# Mutating an antibody Fv against ribosomal protein uL22

The target is large ribosomal subunit protein uL22 from an Omnitrophica bacterium: MVSRSIARYIRVSTRKTGNVLDLVRGLPVVKAESVLDTINKRPAIYIKRALRSAVDSAEKKSKLTPADLYISMVKADKGPSLKRYRAASMGRATMIKHRTTHITLELDKIKRPEVKTIKEEARNKAKVKPQKVKIRKTSSKKEGA

The starting Fv is: VH: QVQLQESGPGLVKPSETLSLTCTVSGFSLEGSMLHWVRQAPGKGLEWLGVILMDLLKLYNTPFTSRLTISVDTSKNQFSLKLSSVTAADTAVYYCAREEKSGSLHWGQGTLVTVSS VL: EIVLTQSPDFQSVTPKEKVTITCRASQSVYNLLHWYQQKPDQSPKLLIKHASTLQSGIPSRFSGSGSGTDFTLTINSLEAEDAATYYCQQSAILSTTFGQGTKLEIK

Co-folded model of the target and the binder:
């Protein structure tokens, strides 16, 4: 783990936040920023801020750039509900609960491709099936495991 | 196992709407970035757009006014509509799922011809 | 928008020779570049991901190198079945793009 950022008390559903986090989990930072910039949902705003904070920390602490980093862990946890009261008709107050979420985001260094390629070759000696275009043809797709 | 299969009419008249469906299996639409790419006969690959449920949608700039991509999770399908077609829209149309690496897993492709 | 420019557009090659295809990006795509082989009437087939990682089941005569803006696909001993069109793809941003393609033919 190179850096970590925690955003607490985010006023967004934990489920909705988790849906956005699933999109960026495991991605290189550069790709994740592109994805988050396109999403027009409130969780993306907070996730993008947490990501920027973690990148800034990695740059200061380890002199790493966004190109060196990927999102190694993200999670959304339920925070406490924030209670507020509004005046209601007939002299009564209505309780309103605001759900909160905590976002934890960790970055790690991207591993070098040459080392991964050598290990991957040794492990993955299997055939890959080609895919065919369906234009008056009955061929099946071929890809190996 | 991941599979994608394009379907739709092979012939579309000029000025009408091209409509295609991609049926998927072996993965969940809800967590997948799904692309449409086309290839005119004898030409290269042209990216049309990407969708992820109701969270994310992006179209290639020349197509923003004519293209609609949508998802139907109940049918395990996502679709493409391209309005006001001309002969220049004749191509093999591919649906694809983006892998975590950023590379694509391709469907088999379907030829759509725009002709009177 | 990230433009990928392949070179050459076309190459006629003798079997057993070494073939080199280049892909140049208009801005850094880091290692987020992938190579595909496409034969007539087939969908593209992934050869190499992340610039240099060989996809499972692809013959070891294929290799990839590069990072940033300059990338190379190499076929060390061309076989007849390698006659195809080759494309690079960047995934550094959400709007993915492809090179214009390189067609290899057998002499």
């Amino acid at each position: 783990m190179v850096s970590r950022s925690i955003a607490r008390y985010i006023r967004v559903s934990t489920r909705k936040t988790g849906n956005v986090l699933d999109l960026v989990r495991g991605l290189p930072v550069v790709k994740a920023e592109s994805v988050l910039d396109t999403i027009n949902k409130r969780p993306a705003i907070y996730i993008k801020r947490a990501l920027r904070s973690a990148v800034d920390s990695a740059e200061k602490k380890s002199k790493l750039t966004p190109a060196d980093l990927y999102i190694s862990m993200v999670k959304a946890d339920k925070g406490p509900s924030l209670k507020r009261y509004r005046a209601a008709s007939m002299g009564r107050a209505t309780m309103i609960k605001h759900r909160t979420t905590h976002i934890t985001l960790e970055l790690d260094k991207i591993k070098r491709p040459e080392v991964k390629t050598i290990k991957e070759e040794a492990r993955n000696k299997a055939k890959v099936k080609p895919q065919k275009v369906k234009i008056r043809k009955t061929s099946s797709k071929k890809e190996g495991a | 196992q991941v599979q994608l299969q394009e379907s739709g009419p092979g012939l579309v008249k000029p000025s009408e709407t091209l409509s295609l469906t991609c049926t998927v299996s072996g993965f969940s639409l809800e967590g997948s970035m799904l692309h449409w790419v086309r290839q005119a006969p004898g030409k290269g690959l042209e990216w049309l757009g990407v969708i992820l449920m109701d969270l994310l949608k992006l179209y290639n700039t020349p197509f923003t006014s004519r293209l609609t991509i949508s998802v139907d999770t109940s049918k395990n399908q996502f679709s493409l509509k391209l309005s006001s077609v001309t002969a220049a829209d004749t191509a093999v149309y591919y649906c694809a799922r983006e892998e975590k690496s950023g590379s694509l897993h391709w469907g088999q492709g379907t030829l759509v011809t725009v002709s009177s | 928008e990230i433009v990928l420019t392949q070179s050459p557009d076309f190459q006629s090659v003798t079997p057993k020779e070494k073939v080199t295809i280049t892909c140049r990006a208009s801005q850094s795509v880091y290692n987020l570049l992938h190579w595909y082989q496409q034969k007539p009437d087939q969908s593209p087939k992934l050869l190499i991901k992340h610039a240099s990682t060989l996809q499972s089941g692809i013959p070891s005569r294929f290799s990839g190198s590069g990072s940033g803006t300059d990338f190379t696909l190499t076929i060390n001993s061309l076989e007849a079945e390698d006659a195809a069109t080759y494309y690079c793809q960047q995934s550094a941003i959400l709007s993915t793009t492809f090179g214009q393609g390189t067609k290899l033919e057998i002499k």

Numbering is sequential along each chain. Binder residues are marked VH or VL, and unmarked residues belong to the target.

The site is largely helical. VH Met33, VH Leu52 and VH Leu56 rest on hydrophobic Val35, Leu23 and Ile39, respectively, and VH Glu98 forms a salt bridge with Lys31. VL Tyr30 lies against Val30 and Ala67, while CDR-L3 runs along Lys31, Ser34 and Thr38.

All structures and outcomes here are computed rather than measured, so real binding may differ. Each trial modifies the best design so far, called the template.

## Trial 1: threonine in place of VL Ser52

VL Ser52, in CDR-L2, grazes Pro113. Predicted binding after the mutation is on par with that of the template, which is kept. The pose shifts and threonine finds no lasting partner, suggesting that this position contributes little.

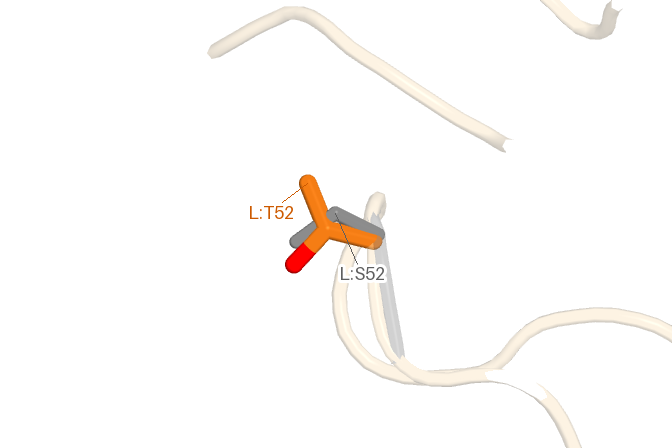
Threonine (orange) in place of VL Ser52 (gray); target residues, blue in other close-ups, are too distant to appear. Throughout, dashed lines are the polar contacts of just the one model drawn; the text goes by what most predictions agree on, which may be fewer bonds.

## Trial 2: arginine in place of VL Leu54, glutamine in place of VL Leu94

VL Leu54, in CDR-L2, has no regular target contact, whereas VL Leu94, in CDR-L3, rests on Thr38 and hydrogen-bonds through its backbone to Ser34. Following these mutations, the target is expected to be bound far worse than by the template. The variant cannot be placed reliably. Polar glutamine may spoil the packing, but the two effects cannot be separated.

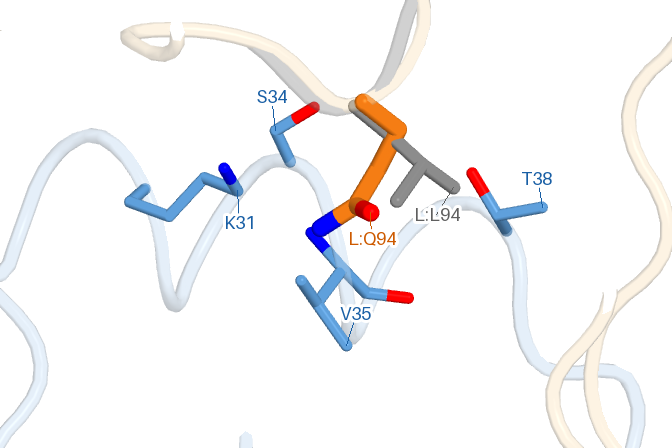
Glutamine in place of VL Leu94, overlaid on the template's pose beside Lys31, Ser34, Val35 and Thr38.

## Trial 3: aspartate in place of VL Asn31

VL Asn31, in CDR-L1, brushes Pro113. With this mutation, predicted affinity holds steady, and the template stays. The pose shifts and aspartate makes no persistent contact, so its charge probably has nothing to pair with.

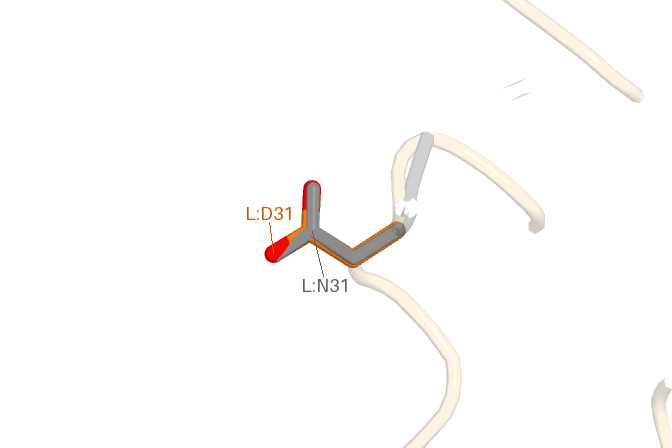
Aspartate in place of VL Asn31, with no target residue nearby.

## Trial 4: isoleucine in place of VH Leu52, threonine in place of VH Lys57

In CDR-H2, VH Leu52 sits against Leu23 and VH Lys57 just reaches Thr38. The variant is predicted to be the stronger binder and becomes the template.

Both new residues keep those contacts in a different pose. Isoleucine's branching may suit Leu23, or removing a positive charge may help against this basic target, but neither mutation is tested alone.

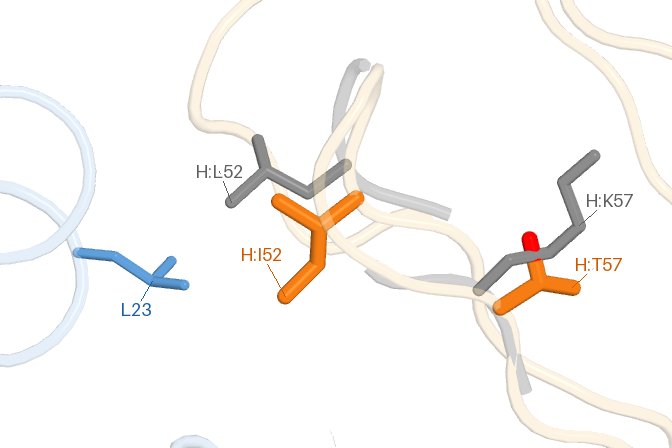
Isoleucine in place of VH Leu52 and threonine in place of VH Lys57, with Leu23.

## Trial 5: aspartate in place of VH Lys100

VH Lys100, in CDR-H3, hydrogen-bonds to the backbone of Arg25. Modelled binding after the mutation is worse than the template's. The pose changes, leaving aspartate without a stable contact. Lysine can donate a hydrogen bond to a backbone carbonyl and aspartate cannot, which likely explains the loss.

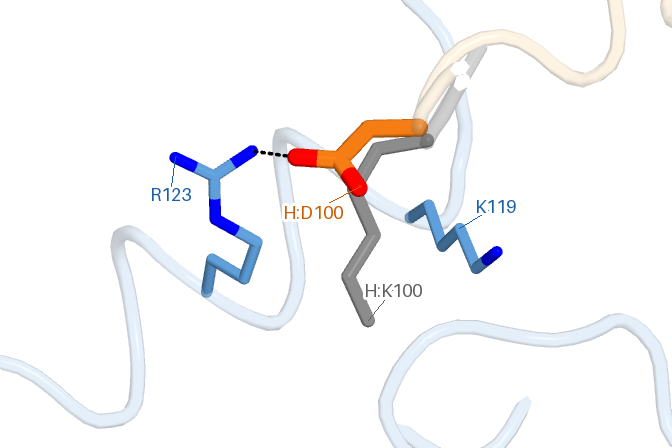
Aspartate in place of VH Lys100, with Lys119 and Arg123.

## Trial 6: lysine in place of VH Met33

VH Met33, in CDR-H1, now rests on Leu23. Following the mutation, the target is predicted to be bound far more weakly. No dependable pose emerges. Lysine resembles methionine in length, but burying its charge against a hydrophobic surface is probably costly.

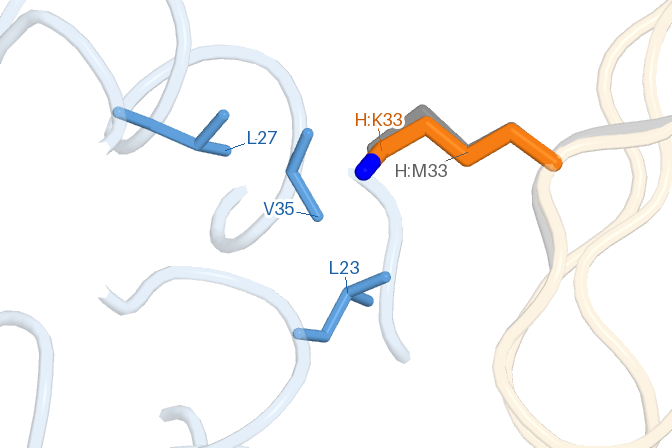
Lysine in place of VH Met33, overlaid on the template's pose beside Leu23, Leu27 and Val35.

## Trial 7: arginine in place of VL Ser91

The backbone of VL Ser91, in CDR-L3, hydrogen-bonds to Lys31. With arginine here, computed affinity falls sharply, and the binder's placement becomes uncertain. A backbone bond requires close approach, which a long, positive side chain near Lys31 may prevent.

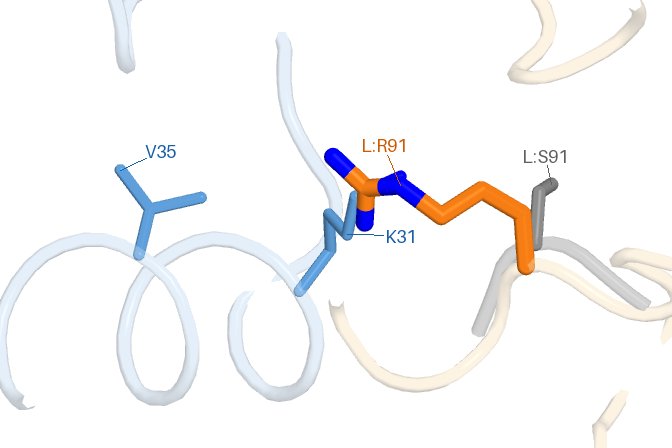
Arginine in place of VL Ser91, overlaid on the template's pose beside Lys31 and Val35.

## Trial 8: tryptophan in place of VL Leu94

VL Leu94 now nestles against Val35 and Thr38, its backbone still bonded to Ser34. The variant is predicted to be much the weaker binder and has no reliable pose. Tryptophan is hydrophobic too, but probably too bulky for this space.

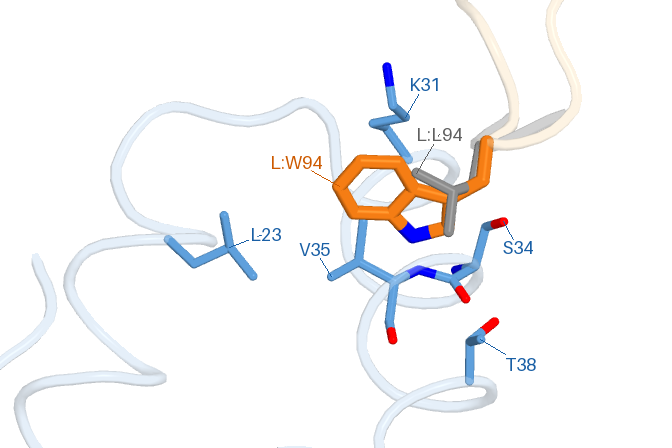
Tryptophan in place of VL Leu94, overlaid on the template's pose beside Ser34, Val35 and Thr38.

## Trial 9: tryptophan in place of VH Lys100

The template retains the bond from VH Lys100 to the Arg25 backbone. Predicted binding after the mutation is worse than the template's. Tryptophan leans on Arg25 in a shifted pose, but this packing apparently cannot replace the hydrogen bond.

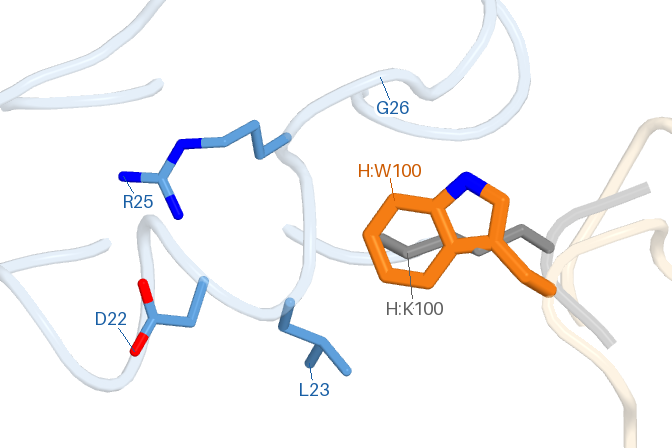
Tryptophan in place of VH Lys100, with Asp22, Leu23, Arg25 and Gly26.

## Trial 10: alanine in place of VH Leu55

VH Leu55, in CDR-H2, skims Val20, Leu23, Ile39, Asn40 and Lys41. Following the mutation, the target is expected to be bound about as well as by the template, which is retained. The pose changes and alanine holds no contact, suggesting that leucine's glancing contacts are dispensable.

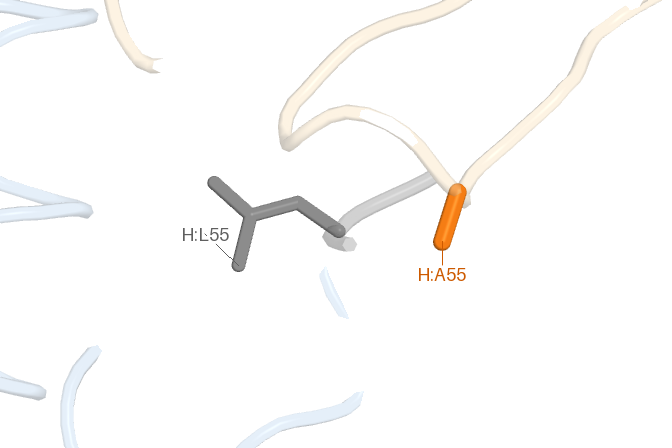
Alanine in place of VH Leu55, with no target residue in range.

## Trial 11: glutamine in place of VH Asp54

VH Asp54, in CDR-H2, only brushes Lys41. With this mutation, predicted affinity rises, and the variant becomes the template.

Glutamine touches Lys41 just as lightly, but the pose shifts and VH Lys100 gains a hydrogen bond to the Leu23 backbone. The benefit may therefore be indirect, arising from how another loop sits.

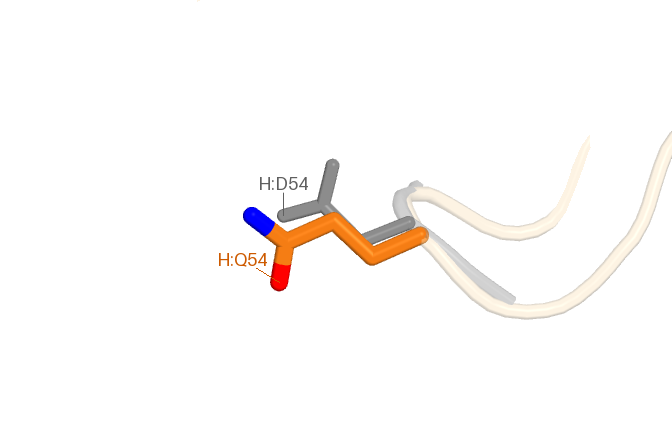
Glutamine in place of VH Asp54, with no target residue close enough to draw.

## Trial 12: asparagine in place of VH Lys100

VH Lys100 now bonds to the backbones of Asp22, Leu23 and Arg25. The variant is modelled as a far weaker binder than the template. It adopts another pose, with no lasting contact from asparagine. Although asparagine can donate hydrogen bonds, it likely lacks the necessary reach and charge.

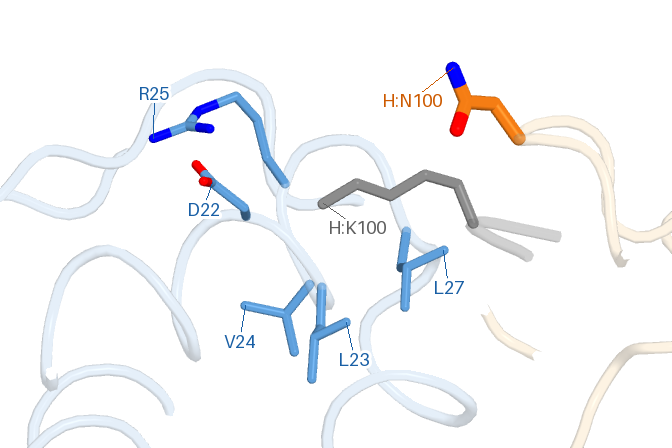
Asparagine in place of VH Lys100, with Asp22, Leu23, Val24, Arg25 and Leu27.

## Trial 13: proline in place of VH Met53

VH Met53, in CDR-H2, has no consistent target contact. Predicted binding after the mutation is better than the template's, so proline is carried forward. It has no steady partner either, so contacts do not explain the gain. Its ring may stiffen the loop in a useful shape.

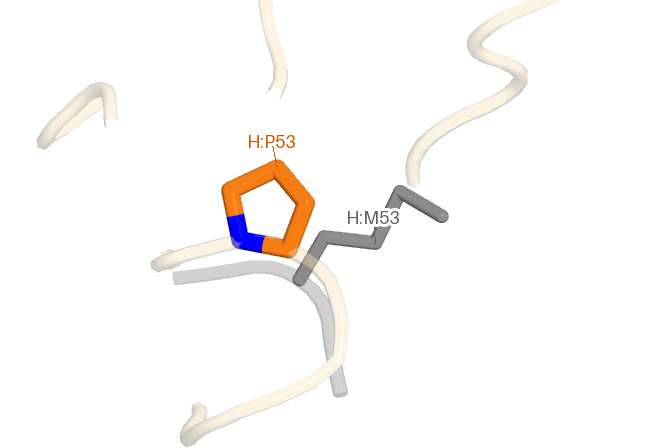
Proline in place of VH Met53, with no target residue nearby.

## Trial 14: aspartate in place of VH Glu98

VH Glu98, in CDR-H3, forms the salt bridge with Lys31. Following the mutation, the target is predicted to be bound less well.

The bridge survives in a shifted pose. VH Met33 gains packing against Leu27 and Lys31, as does VL Leu32 against Pro28. However, VH Lys100 loses its bond to Asp22, VL Ser91 its bond to Lys31, and VL Leu94 its contact with Val35. The shorter acid may preserve the bridge by pulling the binder out of position.

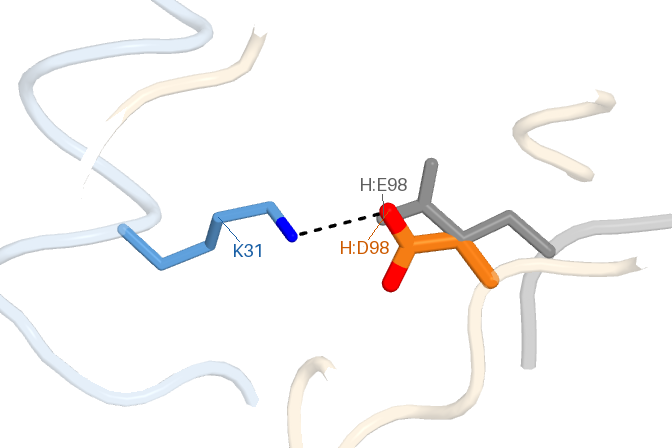
Aspartate in place of VH Glu98, with Lys31.

## Trial 15: serine in place of VH Lys100, histidine in place of VL Tyr30

VH Lys100 bonds to the Asp22, Leu23 and Arg25 backbones, while VL Tyr30, in CDR-L1, covers Val30. With both mutations, computed affinity drops steeply.

The pose shifts and serine merely grazes Pro28, although histidine lies against Val30 and Ala67, and VH Met33 picks up Lys31. Losing lysine's bonds is a plausible cause, given its other replacements, but histidine's share is unknown.

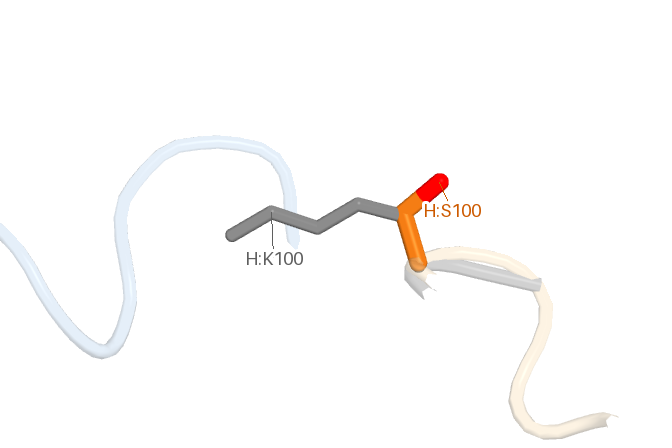
Serine in place of VH Lys100, with no target residue close enough to draw.

## Trial 16: glutamate in place of VL Ile93

VL Ile93, in CDR-L3, lightly touches Lys31 and Ser34. The variant is predicted to be neither stronger nor weaker, so the template stands. Glutamate keeps those faint contacts in a shifted pose and forms no salt bridge, perhaps remaining mostly in solvent.

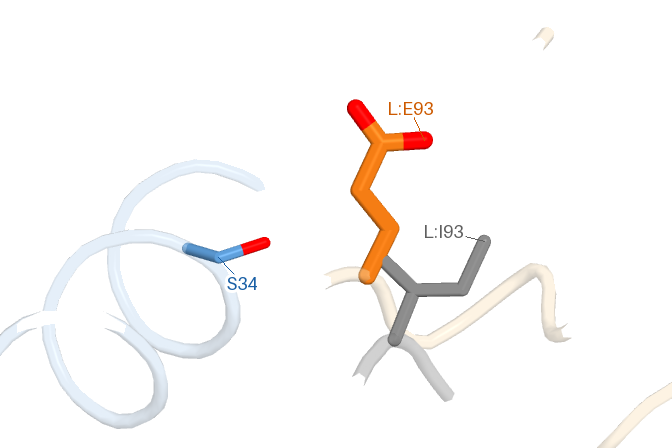
Glutamate in place of VL Ile93, with Ser34.

## Trial 17: tyrosine in place of VL Ile93

VL Ile93 again starts in light contact with Lys31 and Ser34. Predicted binding after the mutation is far worse than the template's.

The tyrosine backbone bonds to Lys31, the VL Leu94 backbone regains Ser34, and VL Leu32 meets Pro28, while VH Lys100 loses its bond to Asp22. These changes do not readily explain so large a drop, though the bulky ring may strain the fit.

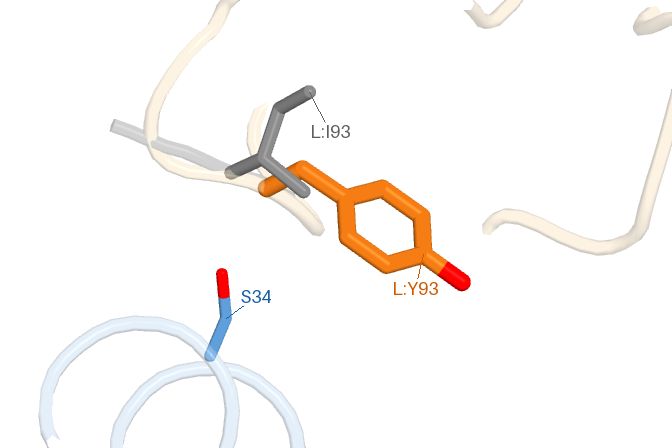
Tyrosine in place of VL Ile93, with Ser34.

## What this target wants from a binder

The best design, from trial 13, carries VH Ile52, VH Pro53, VH Gln54 and VH Thr57. It has a confidently modelled interface and is predicted to bind far better than the start.

Its sequence is: VH: QVQLQESGPGLVKPSETLSLTCTVSGFSLEGSMLHWVRQAPGKGLEWLGVIIPQLLTLYNTPFTSRLTISVDTSKNQFSLKLSSVTAADTAVYYCAREEKSGSLHWGQGTLVTVSS VL: EIVLTQSPDFQSVTPKEKVTITCRASQSVYNLLHWYQQKPDQSPKLLIKHASTLQSGIPSRFSGSGSGTDFTLTINSLEAEDAATYYCQQSAILSTTFGQGTKLEIK

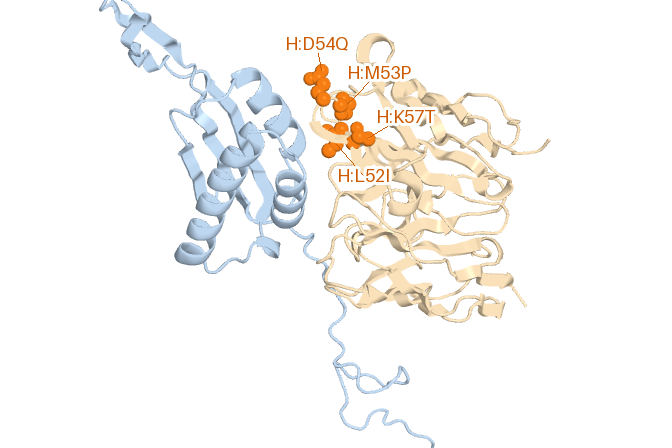
The final complex, with the target pale blue, the binder pale orange and side chains that differ from the start as orange spheres.

The predictions favor hydrophobic side chains over the helical surface: VH Met33 and VH Ile52 on Leu23, VH Leu56 on Thr38 and Ile39, VL Tyr30 on Val30, and VL Leu94 on Val35 and Thr38. They also favor a long, positive donor at VH Lys100 for the backbone around Leu23, the longer acid at VH Glu98 for Lys31, and a small residue at VL Ser91, whose backbone also holds Lys31. In CDR-H2, proline and glutamine are preferred despite making little contact.

The changes to avoid, by the same predictions, are positive charge at VH Met33 or VL Ser91, large aromatic rings at VL Ile93 or VL Leu94, shortening VH Glu98, and replacing VH Lys100.